The target is a DUF3211 domain-containing protein from an unclassified Sulfolobus.

Target sequence: MRNRETEYQLFEVINVKPLIVKFSVKDENITLMFYLIPNLVRIEKDQVVSVVSSAIFSVFSDKPRFDDMCDPRKFINKTPIIPEITTIDEGGTEIRVNDKKIIKIKAKITNINVYSDLRDNLGNPCVNVSWIQSINVE

Starting nanobody, numbered sequentially along the chain: QVQLQESGGGLVQPGGSLRLSCAASGSISNVPQSGWYRQAPGKQREPVAISTSGGSTAYAEPVKGRFTISRDNAQNKVYLQMNSLKPEDTAVYYCWLLEFLEIKPSWGQGTQVTVSS

Folding the sequences together gives this model.
């Protein structure tokens, strides 16, 4: 038995649609837009087996306010609020690999921790997002 | 990306008023958040005011009661009315917009406000 070589593939991003979710904390309504940005596509054993992606997201609130700035080190000492989330758009990123194969990747948010007493530089609440990725090869 | 240009800055005596304008290169009707920041010499950039499309506003403590943010969607402009100006308000003022589906706000180039006798 042998492991096949990992191959990095050339790819082209066709489309990036955000995953859009909404949630509420203490009468504040929050929209989060989450983008998957593929960095690497790997083939193992003659099949596409992984896409390594970066995640970028933005948050906006209907009731922004100024407060202490976001600092991930402060999250350890604070109890987050964990809201129920509603998916507005599942989004997804499409890429073409080697001019032939279309790969669609999607994120699913598994958890959002909201630290409503911490605000970013635009007055939106600080969040920590947990997510997983799925891959569909066409 | 929308482009932003501030205007209305200048030299004014303490107690005076100025109205800053921020012209956007495109429609702001779907812009959920907009605001103003300022940066005084030797200081970090600090928030001044925020406005949402739903009409909520927030103001930094030093400007509450003196400054009023507003927007005109028909003309694609955001305004900052500054009354009772103080020497401490001397700064470059920047407008910003966070468009729907954007990760980061668009920023203007800034307009100088100088409050001195």
């Amino acid at each position: 038995m042998r492991n096949r070589e990992t191959e990095y593939q050339l790819f082209e991003v066709i489309n990036v649609k955000p995953l859009i979710v909404k949630f509420s904390v203490k009468d504040e309504n929050i929209t989060l837009m989450f983008y998957l940005i593929p960095n690497l596509v790997r083939i193992e054993k003659d099949q596409v087996v992984s896409v390594v992606s970066s995640a970028i997201f933005s948050v906006f609130s209907d009731k922004p306010r100024f407060d202490d700035m976001c600092d991930p080190r402060k999250f350890i000492n604070k109890t987050p609020i964990i809201p129920e989330i509603t998916t507005i758009d599942e989004g997804g990123t499409e890429i073409r690999v080697n001019d032939k194969k279309i790969i669609k990747i999607k994120a699913k948010i598994t958890n959002i921790n909201v630290y409503s007493d911490l605000r970013d530089n635009l007055g939106n609440p600080c969040v920590n997002v947990s997510w997983i990725q799925s891959i569909n090869v066409e | 990306q929308v482009q932003l240009q501030e205007s209305g800055g200048g030299l004014v005596q303490p107690g005076g008023s100025l109205r800053l304008s921020c012209a956007a290169s495109g429609s702001i009707s779907n812009v959920p958040q907009s605001g103003w920041y300022r940066q005084a010499p030797g200081k970090q950039r600090e928030p001044v005011a925020i406005s949402t499309s739903g009409g909520s506003t927030a103001y930094a403590e030093p400007v509450k009661g003196r400054f009023t943010i507003s927007r005109d969607n028909a003309q694609n402009k955001v305004y900052l009315q500054m009354n009772s100006l103080k020497p401490e308000d001397t700064a470059v003022y920047y407008c910003w917009l966070l468009e729907f589906l954007e990760i980061k706000p668009s920023w203007g180039q800034g307009t100088q406000v100088t409050v001195s006798s």

All structures and binding effects here are predictions from modelled interfaces, not measurements.

## Candidate 1: I50F

Does I50F make the starting nanobody a better or a worse predicted binder? A far worse one.

The binder's Ile50, in CDR2, rests against the target's Pro64 and Phe66. With phenylalanine there, no reliable complex emerges. The side chain is still hydrophobic, so the likely trouble is a ring too bulky for the space. The starting design remains the running best.

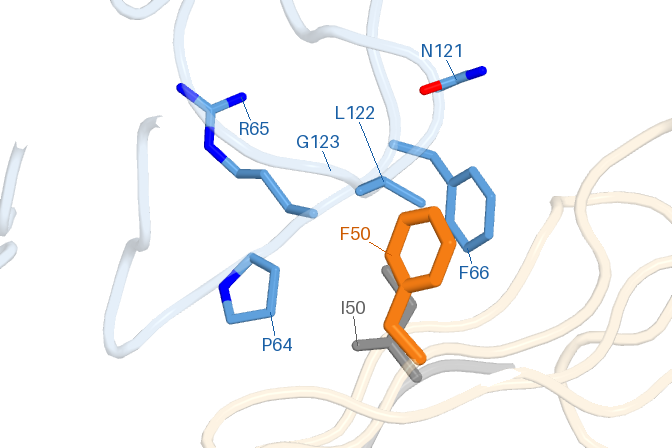
I50F near the target's Pro64 and Phe66, with the old side chain gray, the new one orange and target residues blue. Dashes in these pictures mark polar contacts in a single prediction; only those that persist from model to model count as bonds in the text.

## Candidate 2: Q33Y+I50L

Does Q33Y+I50L favor or disfavor predicted binding? It strongly disfavors it.

The binder's Gln33, in CDR1, hydrogen-bonds to the target's Asn124 and Ser61 backbone. Tyrosine replaces that flexible amide with a large ring, while leucine shifts the branch point of side chain 50. Either might spoil the fit, but the placement is too uncertain to tell. Neither is kept.

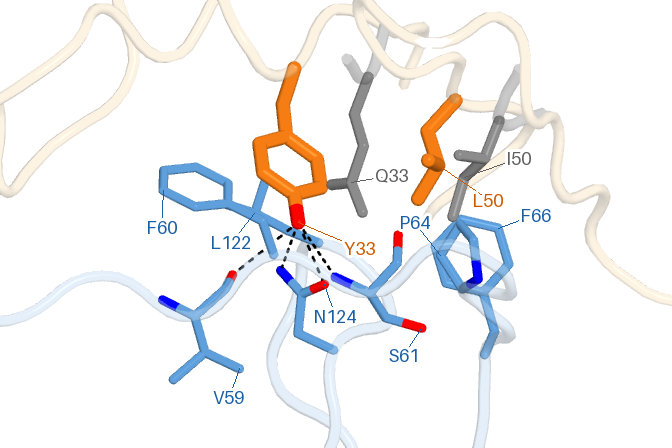
Q33Y+I50L near the target's Ser61, Pro64, Phe66 and Asn124.

## Candidate 3: I50V+L101G

Is it true that I50V+L101G leaves predicted binding unaffected? No, binding is expected to rise.

The binder's Val50 still meets the target's Pro64 and Phe66 with less bulk. In CDR3, Gly101 gives up leucine's contact with the target's Met33 but keeps the backbone hydrogen bond to its Tyr35. The binder's Ile103 also reaches the target's Phe57. Smaller residues may let the loops settle more comfortably, though neither replacement can be credited alone. Both enter the running best.

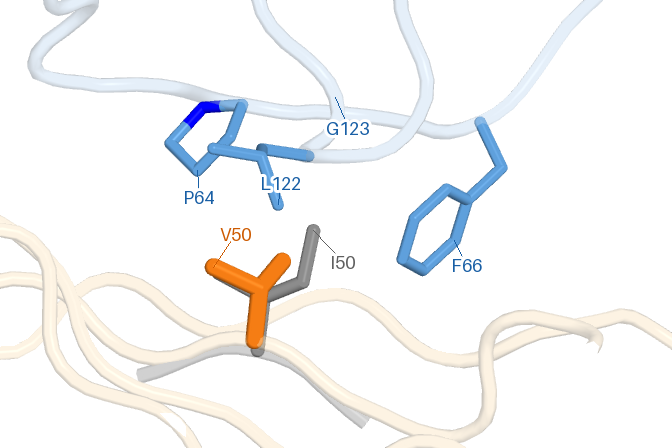
I50V near the target's Pro64 and Phe66.

## Candidate 4: Y59W+F100M+I103T

Does Y59W+F100M+I103T give the target a stronger predicted partner than the running best? No, a weaker one.

Binder position 59, in CDR2, only grazes the target's Phe66 with either ring. In CDR3, Met100 keeps the target's Met33 but loses its Ile20, and Thr103 keeps its Tyr35 and Ile56 but loses its Phe57. The binder's Glu102 also drops a backbone hydrogen bond to the target's Ser58. Thinner hydrophobic coverage plausibly explains the decline, and the set is discarded.

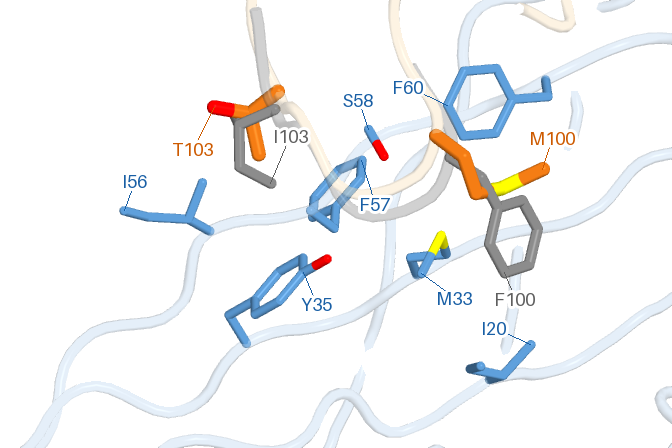
I103T and F100M near the target's Ile20, Met33, Tyr35, Ile56 and Phe57.

## Candidate 5: Q33K+V50I+G101F

Is Q33K+V50I+G101F predicted to bind more strongly or more weakly than the running best? Much more weakly.

No dependable binding arrangement appears. Lysine puts a charge where the binder's Gln33 bonds to the target's Ser61 and Asn124, and phenylalanine adds bulk where Gly101 bonds to the target's Tyr35. The starting design accommodates Ile50, making that replacement a less likely cause. None is kept.

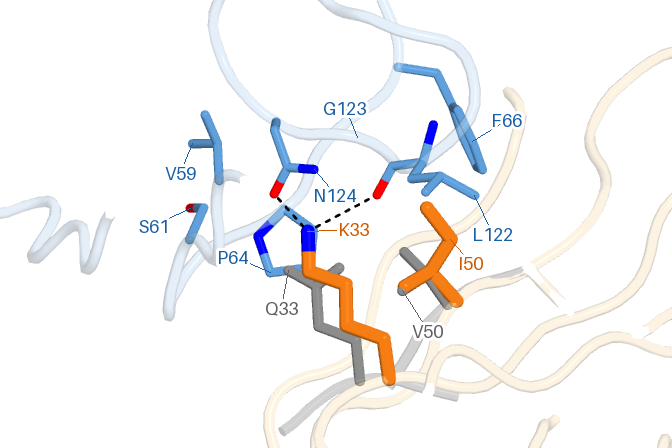
Q33K and V50I near the target's Ser61, Pro64, Phe66 and Asn124.

## Candidate 6: V50I+A58V+F100Q

Does V50I+A58V+F100Q make for a better or a worse binder in the model? A much worse one.

Glutamine puts a polar group where the binder's Phe100 covers the target's hydrophobic Ile20 and Met33. Positions 50 and 58 both grow beside the target's loop from Pro64 to Phe66, which the binder's Ala58 only brushes. Lost packing or crowding could be responsible, but no trustworthy complex shows which. The running best stands.

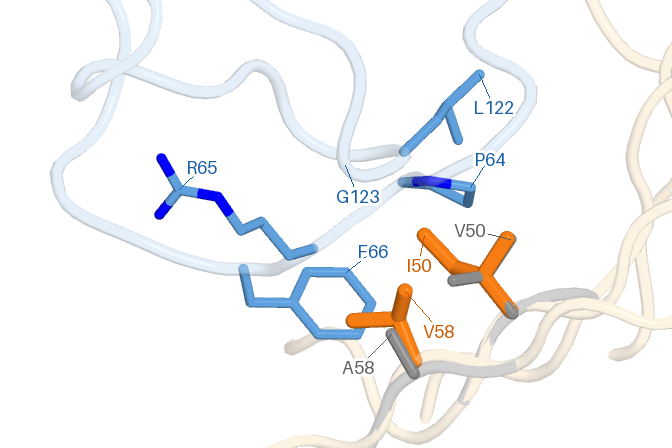
V50I and A58V, laid onto the earlier design's pose, near the target's Pro64, Arg65 and Phe66.

## Candidate 7: Y59R+G101A+I103K

Is Y59R+G101A+I103K expected to favor binding or disfavor it? To disfavor it heavily.

The binder no longer docks convincingly. Its Ile103 lies on the target's Tyr35, Ile56 and Phe57, a nonpolar patch that probably suits lysine poorly. Alanine also restricts the backbone at 101, and arginine adds charge at the peripheral position 59. Their effects cannot be separated, and all are dropped.

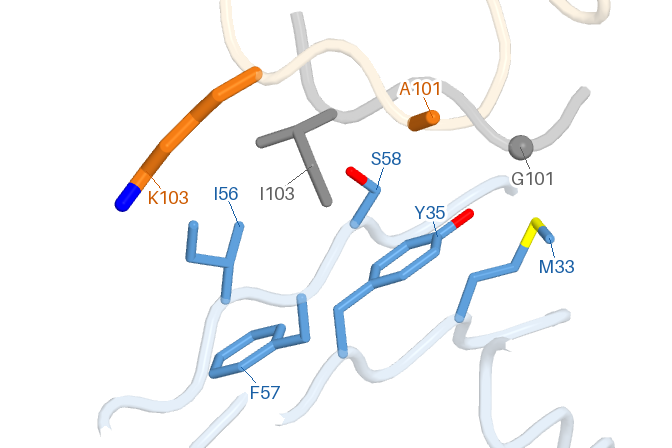
I103K and G101A near the target's Met33, Tyr35, Ile56 and Phe57.

## Candidate 8: L98M

Would L98M leave computed binding unchanged? No, it is predicted to strengthen.

The binder's Leu98, in CDR3, sits against the target's Phe60. Methionine, longer and unbranched, holds that contact and extends to the target's Leu122. Elsewhere, the binder's Ala58 settles against the target's Arg65, while its Ser56 loses a hydrogen bond to the target's Asp62 backbone and its Ile103 leaves the target's Phe57. Bridging Phe60 and Leu122 seems to outweigh those losses. Met98 joins the running best.

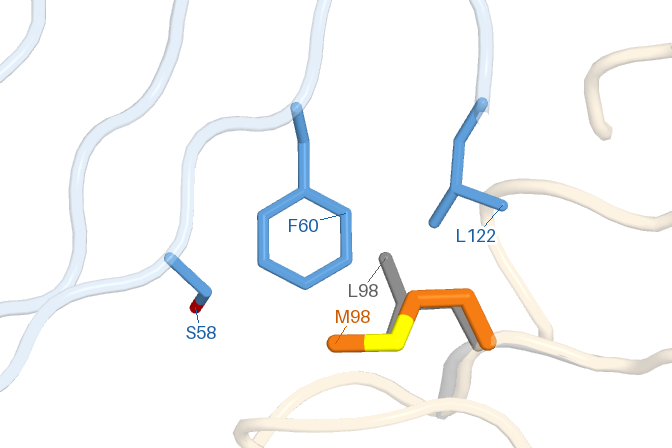
L98M near the target's Ser58, Phe60 and Leu122.

## Candidate 9: I103Y

Does I103Y offer the target a stronger partner than the running best, as modelled? No, a weaker one.

The binder's Tyr103 meets the target's Tyr35 and Ile56 just as isoleucine does, and its Ser56 even regains the bond to the target's Asp62. The contacts do not explain the drop; perhaps a compact aliphatic shape fits better than a flat ring. Ile103 stays.

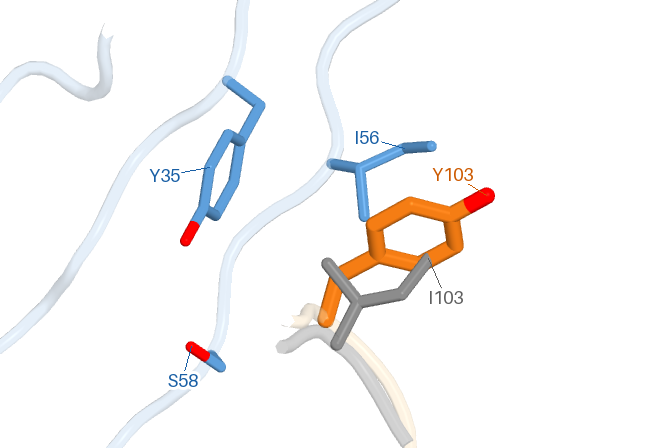
I103Y near the target's Tyr35, Ile56 and Ser58.

## Candidate 10: Q33D+V50T+S56Y

Is Q33D+V50T+S56Y a stronger or weaker predicted binder than the running best? Far weaker.

The binder's Gln33 now leans on the target's Phe60 as well as forming its hydrogen bonds, and aspartate is shorter and charged. Threonine adds a hydroxyl against the target's Pro64 and Phe66, while tyrosine enlarges a CDR2 serine that skims the target's Asp62 to Pro64. Polarity at nonpolar contacts may hurt, but the complex is too doubtful to say. None is adopted.

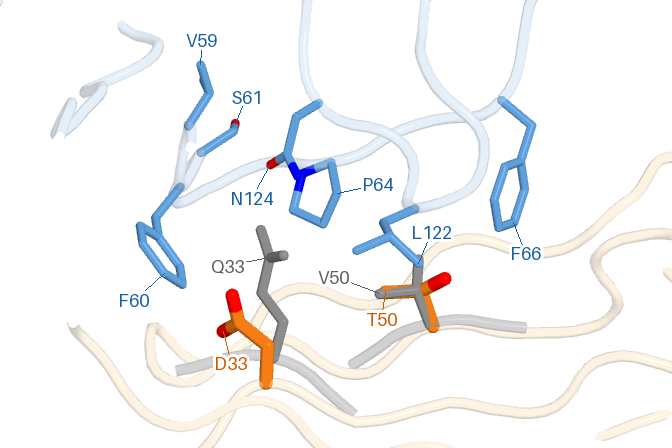
Q33D and V50T, laid onto the earlier design's pose, near the target's Phe60, Ser61, Pro64 and Phe66.

## Candidate 11: E99D

Does E99D turn this nanobody into a better or a worse predicted binder? A better one.

Binder position 99, in CDR3, has only marginal contact with the target's Phe60 before and after, and Gly101 loses its backbone hydrogen bond to the target's Tyr35. The contacts leave the gain unexplained, though the shorter acid might influence the loop's shape. Asp99 is carried forward.

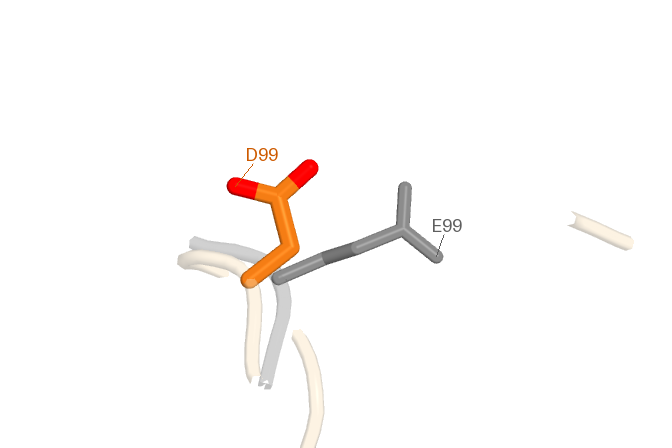
E99D, with no target residue close enough to be drawn.

## Candidate 12: I103R

Does I103R favor or disfavor binding in the model? It disfavors it.

At this stage the binder's Ile103 rests only on the target's Ile56, and arginine reaches its Tyr35 as well. Added contact evidently need not help. A long, charged side chain may fit this patch less well than a compact hydrophobic one. Isoleucine is retained.

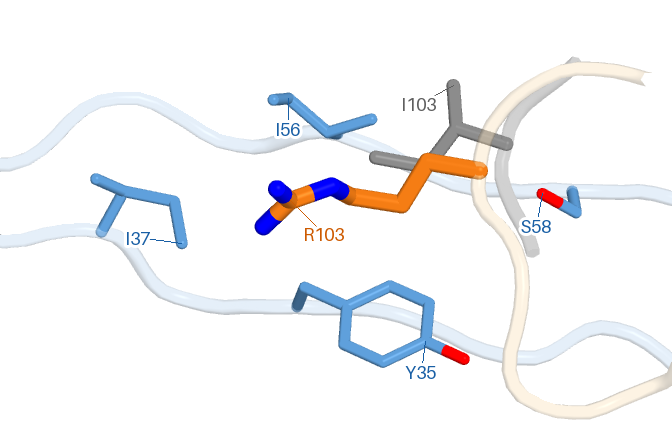
I103R near the target's Tyr35, Ile37, Ile56 and Ser58.

## Candidate 13: Q33L+T52H+F100W

Is it true that Q33L+T52H+F100W has no effect on predicted binding? No, binding is expected to improve.

The binder's Leu33 gives up glutamine's hydrogen bonds, stays on the target's Phe60 and gains its Pro64. His52, in CDR2, keeps threonine's contacts with the target's Asp62 and Pro64. Trp100 lays a broader ring on the target's Thr31, Met33 and Phe60, which phenylalanine also touches by now. The binder's Ser56 meets the target's Lys63, and Gly101 recovers its bond to the target's Tyr35. Fuller nonpolar packing may explain the gain, which belongs to the set as a whole. All three enter the running best.

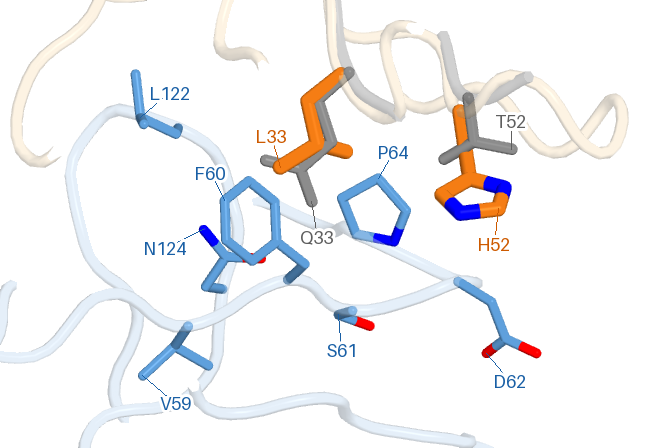
Q33L and T52H near the target's Phe60, Asp62, Pro64 and Asn124.

## Candidate 14: L33S+S56D+I103W

Does L33S+S56D+I103W give the target a stronger computed partner than the running best? No, a far weaker one.

No credible complex forms. Serine removes the binder's hydrophobic bulk from the target's Phe60 and Pro64, and tryptophan may crowd the target's Tyr35 and Ile56. Aspartate could pair with the target's Lys63, but also lies near its Asp62. The cause remains open, and the set is dropped.

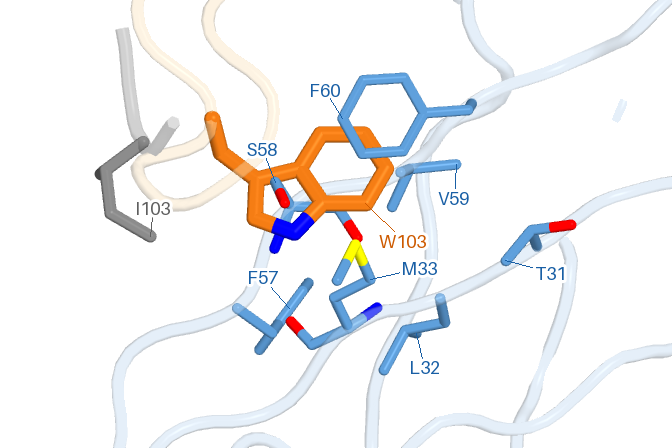
I103W, laid onto the earlier design's pose, near the target's Met33, Phe57, Ser58 and Phe60.

## Candidate 15: L33R+G101L

Is L33R+G101L predicted to be stronger or weaker than the running best? Much weaker.

The binder's placement becomes unreliable. Arginine brings charge to where Leu33 covers the target's Phe60 and Pro64. The starting design makes the backbone bond to the target's Tyr35 with Leu101 in place, so arginine is the likelier cause, though untested alone. Neither is kept.

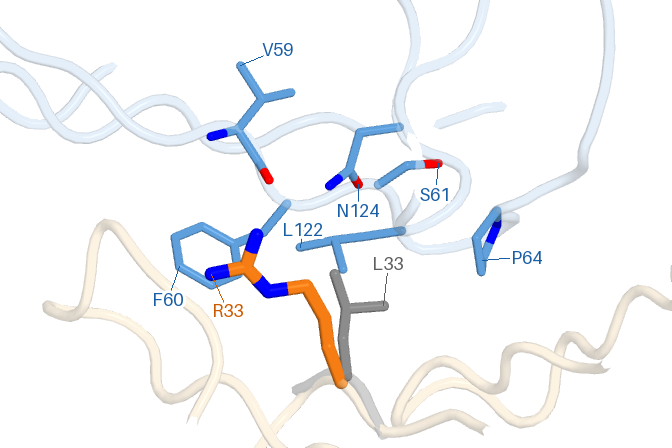
L33R, laid onto the earlier design's pose, near the target's Phe60, Pro64 and Asn124.

## What the target wants

The best design is candidate 13, which carries Q33L+I50V+T52H+L98M+E99D+F100W+L101G. It has a confidently modelled interface and is predicted to bind far better than the start.

Final sequence: QVQLQESGGGLVQPGGSLRLSCAASGSISNVPLSGWYRQAPGKQREPVAVSHSGGSTAYAEPVKGRFTISRDNAQNKVYLQMNSLKPEDTAVYYCWLMDWGEIKPSWGQGTQVTVSS

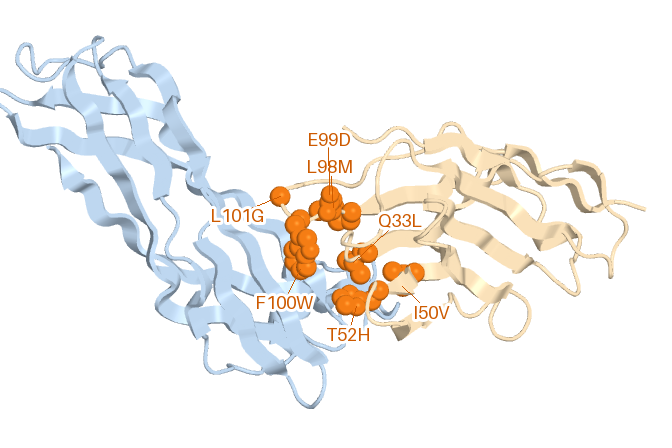
The whole final complex, with the target pale blue, the binder pale orange and side chains that differ from the start as orange spheres.

The predictions favor hydrophobic coverage of the target's Phe60, supplied by the binder's Pro32, Leu33, Met98 and Trp100. They favor a flexible methionine at 98, which also reaches the target's Leu122 alongside the binder's Trp96 and Pro105. A large aromatic at 100 appears to suit the target's Met33.

Against the target's Pro64 and Phe66, they favor a modest aliphatic residue at binder position 50, with His52 accommodated nearby. Against the target's Tyr35 and Ile56, they favor isoleucine at 103, while the backbones of the binder's Gly101 and Glu102 bond to the target's Tyr35 and Ser58. Aspartate is preferred at 99 for reasons the contacts do not reveal.

The clearest things to avoid are phenylalanine at 50 and tyrosine or arginine at 103, each predicted to weaken binding on its own. Charge at 33, a non-aromatic residue at 100 and renewed bulk at 101 also look unfavorable, but that evidence comes only from combined replacements.